The target was a bleomycin resistance family protein: MEENVSPILLVKDAARAVQWYERLGFIKEAEHRFEPGLPAFVTITRGPVRIFLSEHKGDARPDTLIYLSLRNLDEVAAEFAVPVEEAPWGREIELRDPDSNRIRIGSVGPKDRAASASPPS

The starting nanobody, numbered sequentially like the target, was: EVQLVESGGGLVQPGGSLTLSCAASGFPVHNALMAWYRQAPGKKRELVAGIFIGGSTRYMDSVKGRFTISRDNAKNSVYLQMNSLRAEDTAVYYCAAYDIFSSGKEYWGQGTLVTVSS

Predicted complex (target, then binder):
Amino acid sequence: MEENVSPILLVKDAARAVQWYERLGFIKEAEHRFEPGLPAFVTITRGPVRIFLSEHKGDARPDTLIYLSLRNLDEVAAEFAVPVEEAPWGREIELRDPDSNRIRIGSVGPKDRAASASPPS
Amino acid sequence: EVQLVESGGGLVQPGGSLTLSCAASGFPVHNALMAWYRQAPGKKRELVAGIFIGGSTRYMDSVKGRFTISRDNAKNSVYLQMNSLRAEDTAVYYCAAYDIFSSGKEYWGQGTLVTVSS
């Protein structure tokens, strides 16, 4: 098993957040509530990448920044209609989810790769 | 193997106190949504208290102010401190866990009986 990290992000409405993260290629894998109508704790995944979305106050701080290295940066940038920023360390974008969590996204691979010329994998 | 073992139940007078313990093995309690449920004879199981990943808590209205859920990560255990007990608190109390890495799986203990009677 490879080492990994699975951030927990605070969200007010997990269903709305799931719809937003689906635009990044995530799928909802699980949802837990202690009782119907109580705050949700949701697992979303994209391949090996796992994020937890929690409606429980105190599970995470608001306005959290995470960095994602994705294979389809240009497709994501087009989906959200944002320009890709070019920098010496590589190409990236930054998005805000519905709860103002910051999702900074760069391409997988060495920082010397030509990001716009790379085919999606 | 995942296991939850409740203890601390018993017979107590109205107004008395008990502490229930739930010892977990097979997963760390700090990576789970942990809860106490109870079921009185002839009634549906109901949530009593929950403690979330970040440590925040929730209580059913009828126990708020009387019961306290807590977590001891070093002992891998969850507790329910029950004060000012009433006859209507009589039930089998169950510890339940949702391990956030188990995706859709809940684990349950066998229960511990609490009887509140004069």

All structures and outcomes here were predicted, and none was measured.

The first design carried F52Y in the nanobody's CDR2, where the phenylalanine lay against target F34 and H56. Predicted binding became stronger, making this the current lead. Tyrosine kept both contacts, while binder E106 stopped packing against target H32. The hydroxyl may have suited the partly polar surroundings, but no new contact explained the gain.

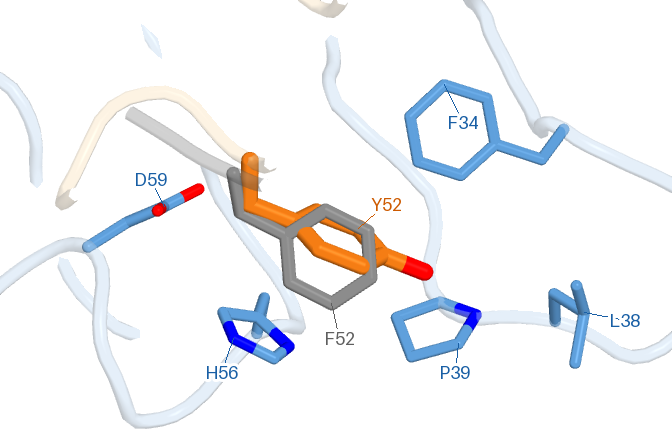
F52Y beside target F34, P39 and H56, with the old side chain gray, the new one orange and target residues blue. Dashes in these pictures mark polar contacts in a single prediction; the discussion ignores those that don't recur across predictions.

S56G+I100V shortened a CDR2 serine that grazed target H56 and G58, and a CDR3 isoleucine that rested on target F41 and F52. Predicted binding hardly changed, so the current lead stayed. Valine still reached both rings. Binder Y52 gained packing and a backbone hydrogen bond at target P39, but binder R58 left target L38, perhaps offsetting that gain.

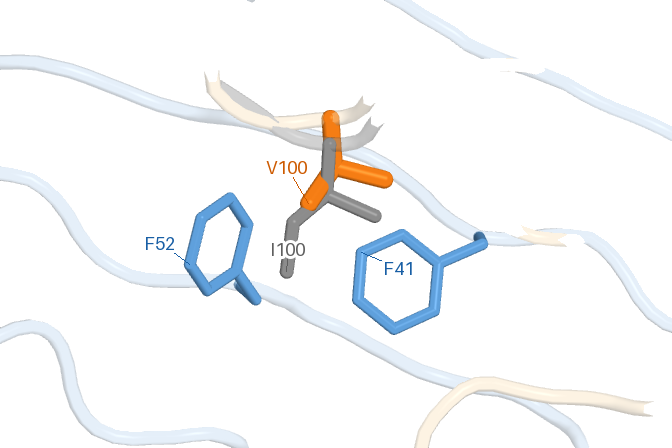
I100V with target F41 and F52.

In A35V+I51L+F101I, two mutations lay near target F34, which A35 in CDR1 packed against and I51 in CDR2 only brushed. The third replaced a CDR3 ring that contacted target R50 and F52. Predicted binding was far weaker, and the nanobody could not be placed reliably. Crowding around target F34 was possible, but there were no dependable contacts to show it.

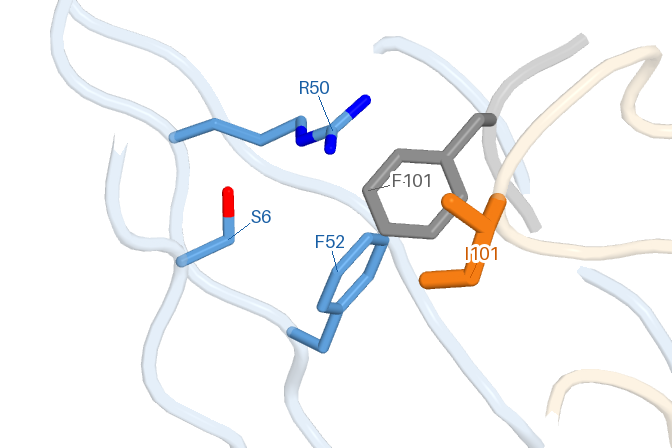
F101I near target S6, R50 and F52.

R58H+F101D changed the CDR2 arginine lying on target L38, along with the phenylalanine against target R50 and F52. The pair gave stronger predicted binding and joined F52Y in the current lead. Binder H58 kept the L38 contact, D101 formed a salt bridge with target R50, and Y52 settled against target P39. Pairing opposite charges plausibly helped, although neither mutation was tested alone.

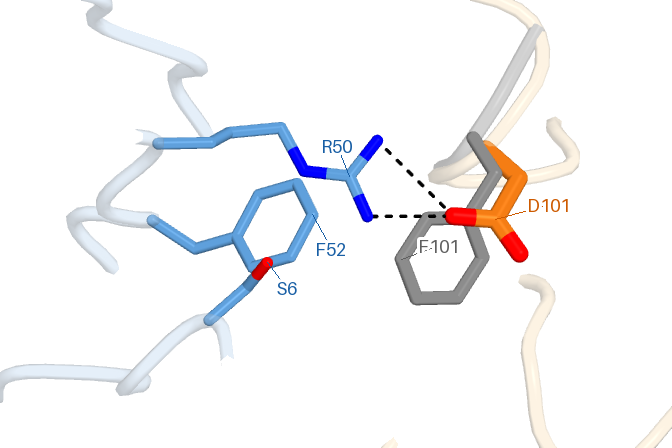
F101D near target S6, R50 and F52.

Next came Y98F+D101F, altering the CDR3 tyrosine that leaned on target H32 and the aspartate paired with target R50. Predicted binding weakened. Binder F98 touched target H32 and F34, while F101 returned to target R50 and F52. The added packing apparently did not make up for losing the hydroxyl, the salt bridge or both.

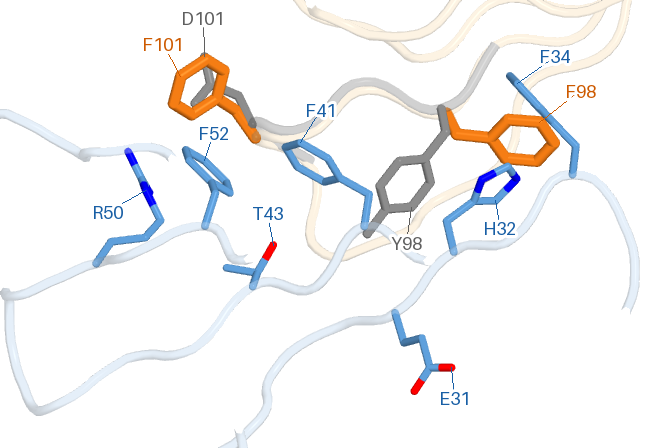
Y98F+D101F among target H32, F34, R50 and F52.

G54H+S56Q+Y98Q replaced a CDR2 glycine whose backbone hydrogen-bonded to target D59, the serine skimming target H56 and G58, and the tyrosine on target H32. The result was much weaker predicted binding, with no trustworthy model of the complex. Glycine permits backbone shapes that other residues resist, so loop strain was one possible cause, and loss of the ring at binder position 98 was another.

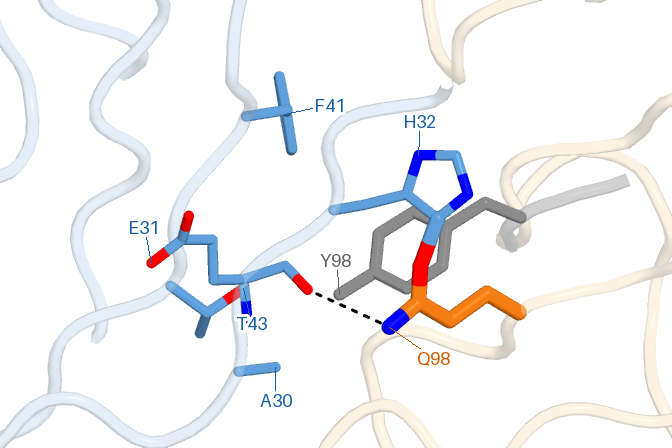
Y98Q near target A30, E31 and H32.

G50N+D101G+S103W combined mutations at a CDR2 glycine just reaching target F34, the aspartate bridging to target R50, and a CDR3 serine on the fringe of target E29 and A30. Predicted binding was far weaker. Binder N50 packed against target F34, W103 against target E29, T45 and R50, and I53 against target D59, but G101 had no lasting contact. The missing salt bridge, a looser loop or poorly accommodated bulk may have outweighed the new contacts.

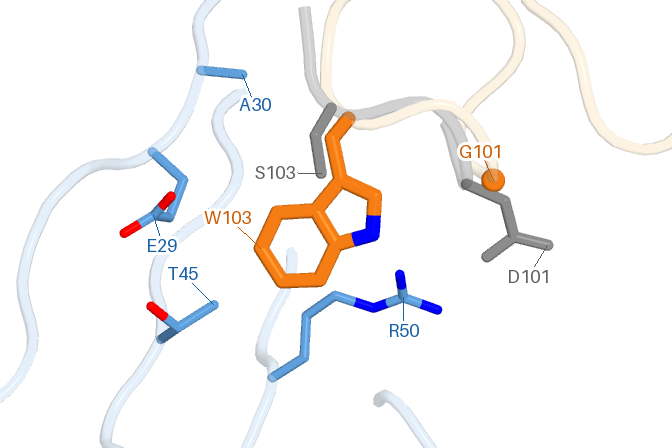
D101G+S103W with target E29, A30, T45 and R50.

I53L moved the branch point of a CDR2 residue that touched target F41 and hydrogen-bonded through its backbone to target D59. Predicted binding stayed about level, and the mutation was not kept. Leucine made the same contacts, suggesting that either shape fitted in this background.

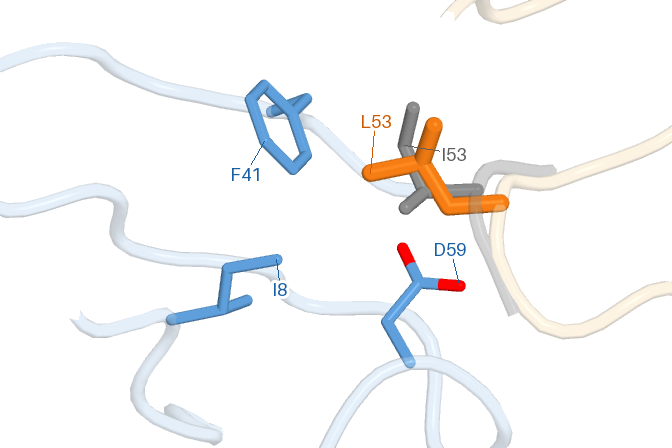
I53L beside target I8, F41 and D59.

G54R+I100H+D101N altered the glycine bonded to target D59, the isoleucine on target F41 and F52, and the acidic partner of target R50. These mutations left predicted binding much weaker. Binder R54 lay against target D59, but positions 53 and 54 both lost their backbone bonds to it, and Y52 left target P39. Binder H100 retained both aromatic neighbors, while N101 made a hydrogen bond in place of the salt bridge. A positive side chain near D59 apparently could not compensate for those losses.

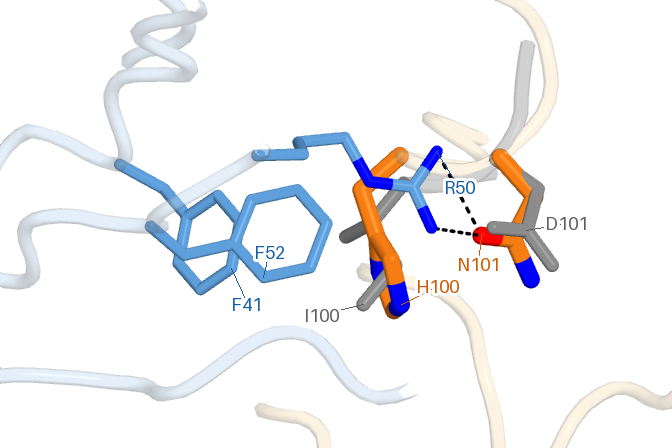
I100H+D101N with target F41, R50 and F52.

In L33F+Y52N, the original CDR1 leucine sat among target H32, F34 and F41, and the tyrosine against target F34, P39 and H56. Weaker predicted binding followed. Binder F33 additionally reached target H56. N52 kept that histidine contact and hydrogen-bonded to target D59, but gave up target F34 and P39, while binder I53 traded its backbone bond to D59 for packing. Losing the tyrosine ring probably contributed, though its effect was not isolated.

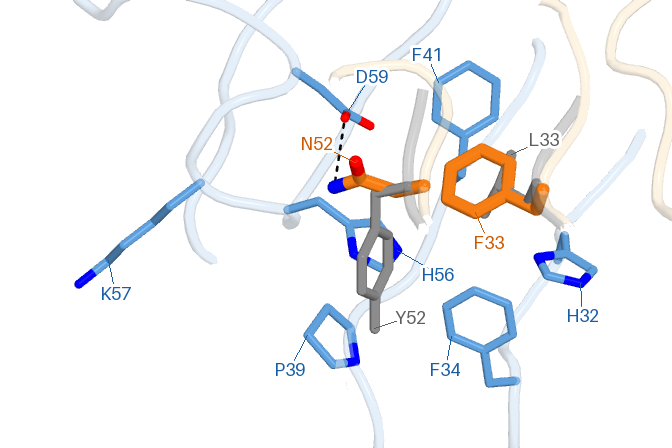
L33F+Y52N among target H32, F34, F41, H56 and D59.

Y52R+I100N+G104Y changed the same tyrosine, the isoleucine on target F41 and F52, and a CDR3 glycine in faint contact with target A30. Predicted binding became far weaker. Binder R52 lay along target F34, F41 and H56, and Y104 covered target A30 through H32. Both Y104 and N100 hydrogen-bonded to target T43, but N100 lost target F41. Backbone bonding to target D59 shifted from binder positions 53 and 54 to 55, and E106 lost its bond to target H32. The new interactions seemed to have displaced more useful ones.

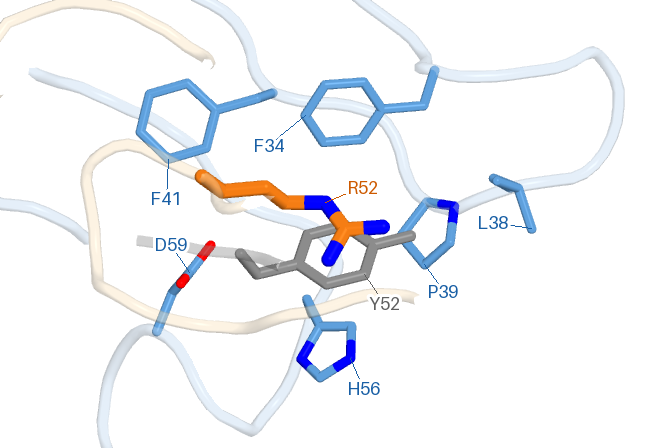
Y52R near target F34, P39, F41 and H56.

Y98F alone removed the hydroxyl from the ring resting on target H32. This made predicted binding weaker. The ring still met H32, so the contacts did not explain the loss. The comparison nevertheless pointed to a role for the hydroxyl, and it meant that the earlier Y98F+D101F result could not simply be blamed on the salt bridge.

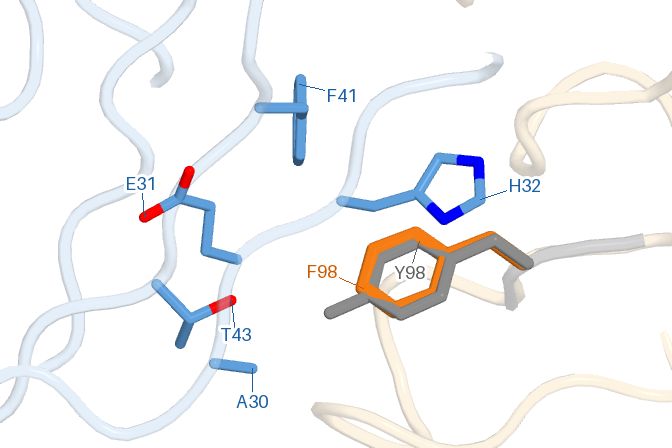
Y98F near target A30, E31, H32 and T43.

L33I+A35L+D101W replaced the leucine among target H32, F34 and F41, the alanine against target F34, and the aspartate paired with target R50. Binding was predicted to be much weaker. Binder I33 lost target H32, L35 stayed on F34, and W101 packed against R50 without a complementary charge. Binder Y52 also slipped off target P39. As with A35V, a larger residue at position 35 may have crowded F34, though the other mutations offered explanations too.

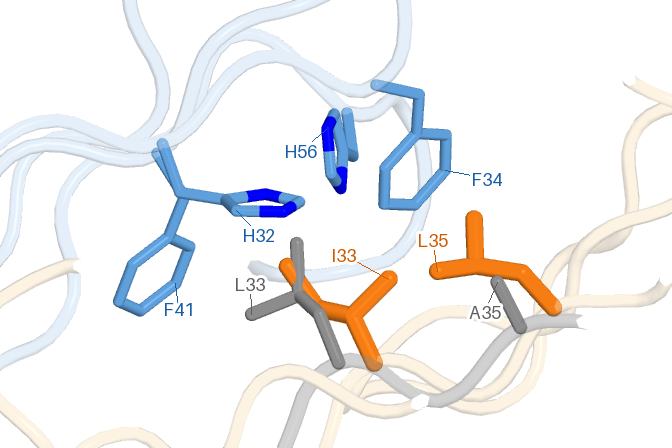
L33I+A35L beside target H32, F34 and F41.

D101E lengthened the side chain salt-bridged to target R50 by one carbon. Predicted binding was essentially unchanged, and the current lead kept its aspartate. Glutamate formed the same bridge, suggesting that the flexible arginine could accommodate either length.

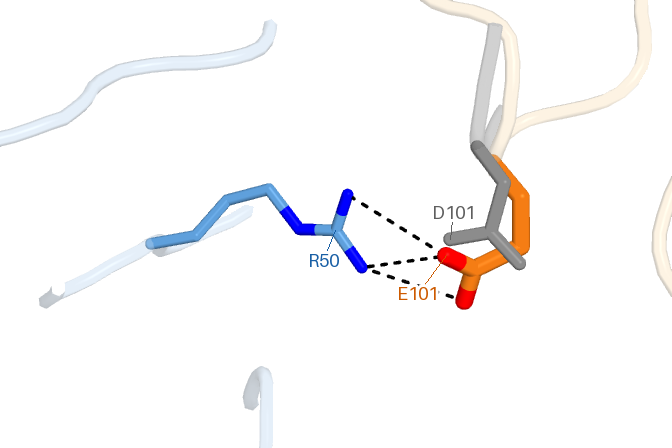
D101E with target R50.

Y52D+I100V exchanged the tyrosine on target F34, P39 and H56 for an acid, and trimmed the isoleucine on target F41 and F52. Predicted binding came out weaker. Valine kept both contacts, but binder D52 lost F34 and P39 and sat close to the negatively charged target D59. Binder E106 also lost its bond to target H32. Since I100V had been tolerated earlier, charge repulsion and the missing ring were the likelier causes.

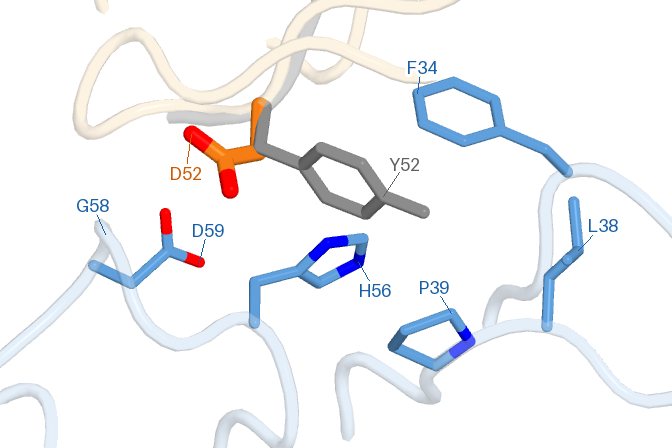
Y52D near target F34, P39, H56 and D59.

L33Y+Y52H+E106K changed the leucine and tyrosine that both touched target F34, plus the CDR3 glutamate hydrogen-bonded to target H32. This design had far weaker predicted binding. Binder Y33 formed a hydrogen bond to target D59 while I53 lost its own, H52 no longer reached target P39, and K106 found no stable partner. Any of these losses could have contributed.

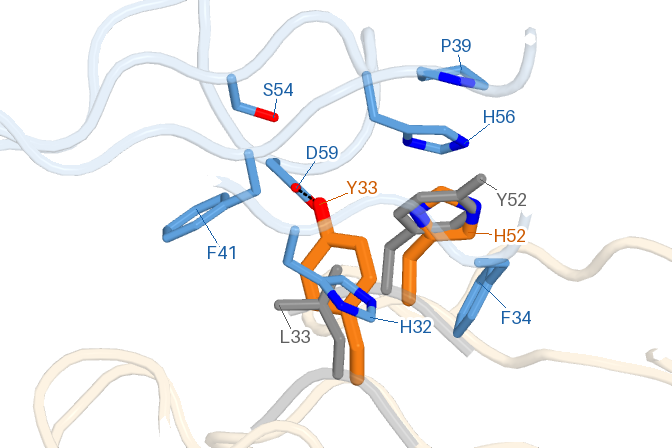
L33Y+Y52H among target H32, F34, F41, H56 and D59.

I53L+S56G+I100V revisited binder I53 on target F41 and D59, S56 at the edge of target H56 and G58, and I100 on target F41 and F52. Together they made predicted binding stronger, and all three entered the current lead. Binder L53 now spanned target I8, F41 and F52 while keeping its D59 bond, and V100 touched only target F52. Binder G56 bonded backbone to backbone with target G58. Binder Y52 added packing against target F41 and D59 and a hydrogen bond to the backbone of target P39. Because I53L and S56G+I100V had each been neutral, the benefit appeared cooperative: the smaller residues may have let CDR2 settle closer.

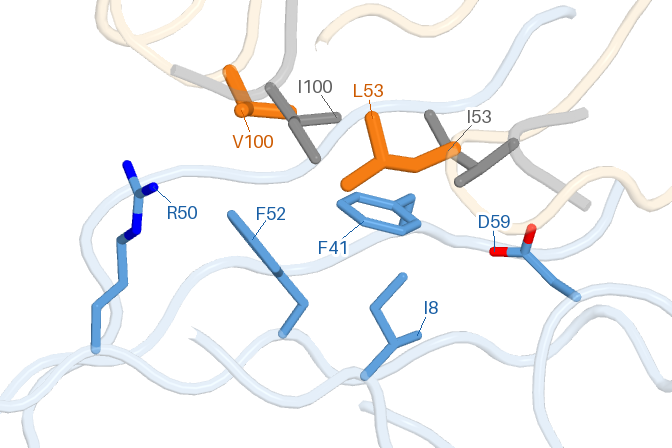
I53L+I100V with target I8, F41, F52 and D59.

A35H+Y52M+Y98V replaced the alanine on target F34, the tyrosine now contacting target F34, P39, F41, H56 and D59, and the tyrosine on target H32. Predicted binding was much weaker, and no reliable bound arrangement emerged. Adding bulk at position 35 while removing both rings probably spoiled the fit, though no contacts could confirm this.

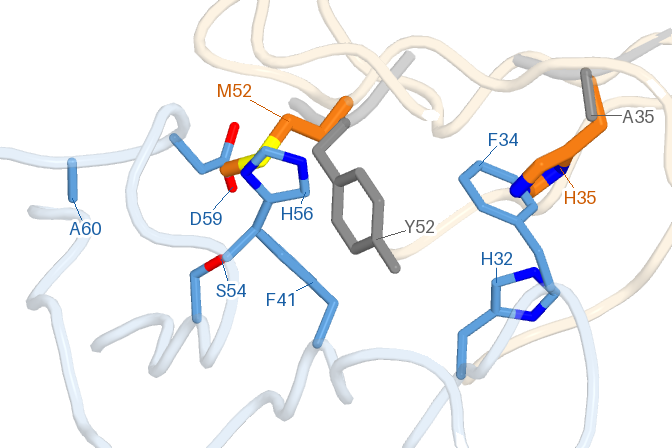
A35H+Y52M laid onto the earlier design's pose, near target H32, F34, F41, H56 and D59.

The best design overall carried F52Y+I53L+S56G+R58H+I100V+F101D, with a confidently modelled interface and far stronger predicted binding than the starting nanobody.

Its sequence was: EVQLVESGGGLVQPGGSLTLSCAASGFPVHNALMAWYRQAPGKKRELVAGIYLGGGTHYMDSVKGRFTISRDNAKNSVYLQMNSLRAEDTAVYYCAAYDVDSSGKEYWGQGTLVTVSS

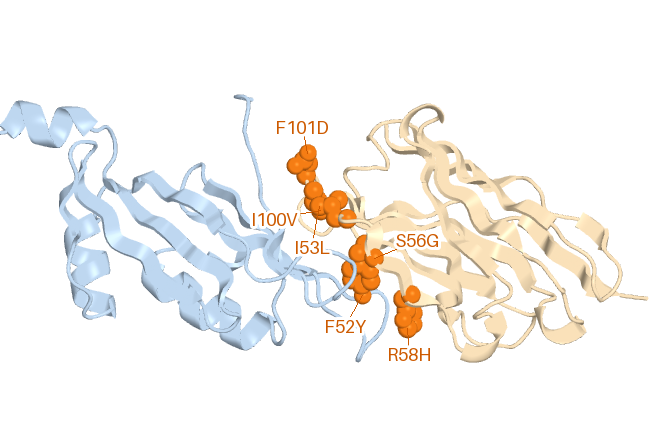
The whole final complex, with the target pale blue, the binder pale orange and side chains that differ from the start as orange spheres.

The predictions favored close packing around target H32, F34 and F41, supplied by a leucine at binder position 33, a small alanine at 35, and tyrosines at 52 and 98. Each tyrosine outperformed phenylalanine in a direct comparison. Framework residues Y37 and L47, never varied, held the target loop at F34 and E35. In CDR2, the models favored glycines at 54 through 56, with backbone bonds to target G58 and D59, and accommodated H58 against target L38. Aliphatic L53 and V100, in combination with G56, suited the hydrophobic patch of target I8, F41 and F52, and either acid at binder position 101 paired with target R50.

The predictions argued against small polar or charged residues at binder position 52, added bulk at 35 or 54, polar residues at 100, and giving up the salt bridge or backbone bonds for extra contact. Those cautions came from combined mutations, so the cost of each remained uncertain.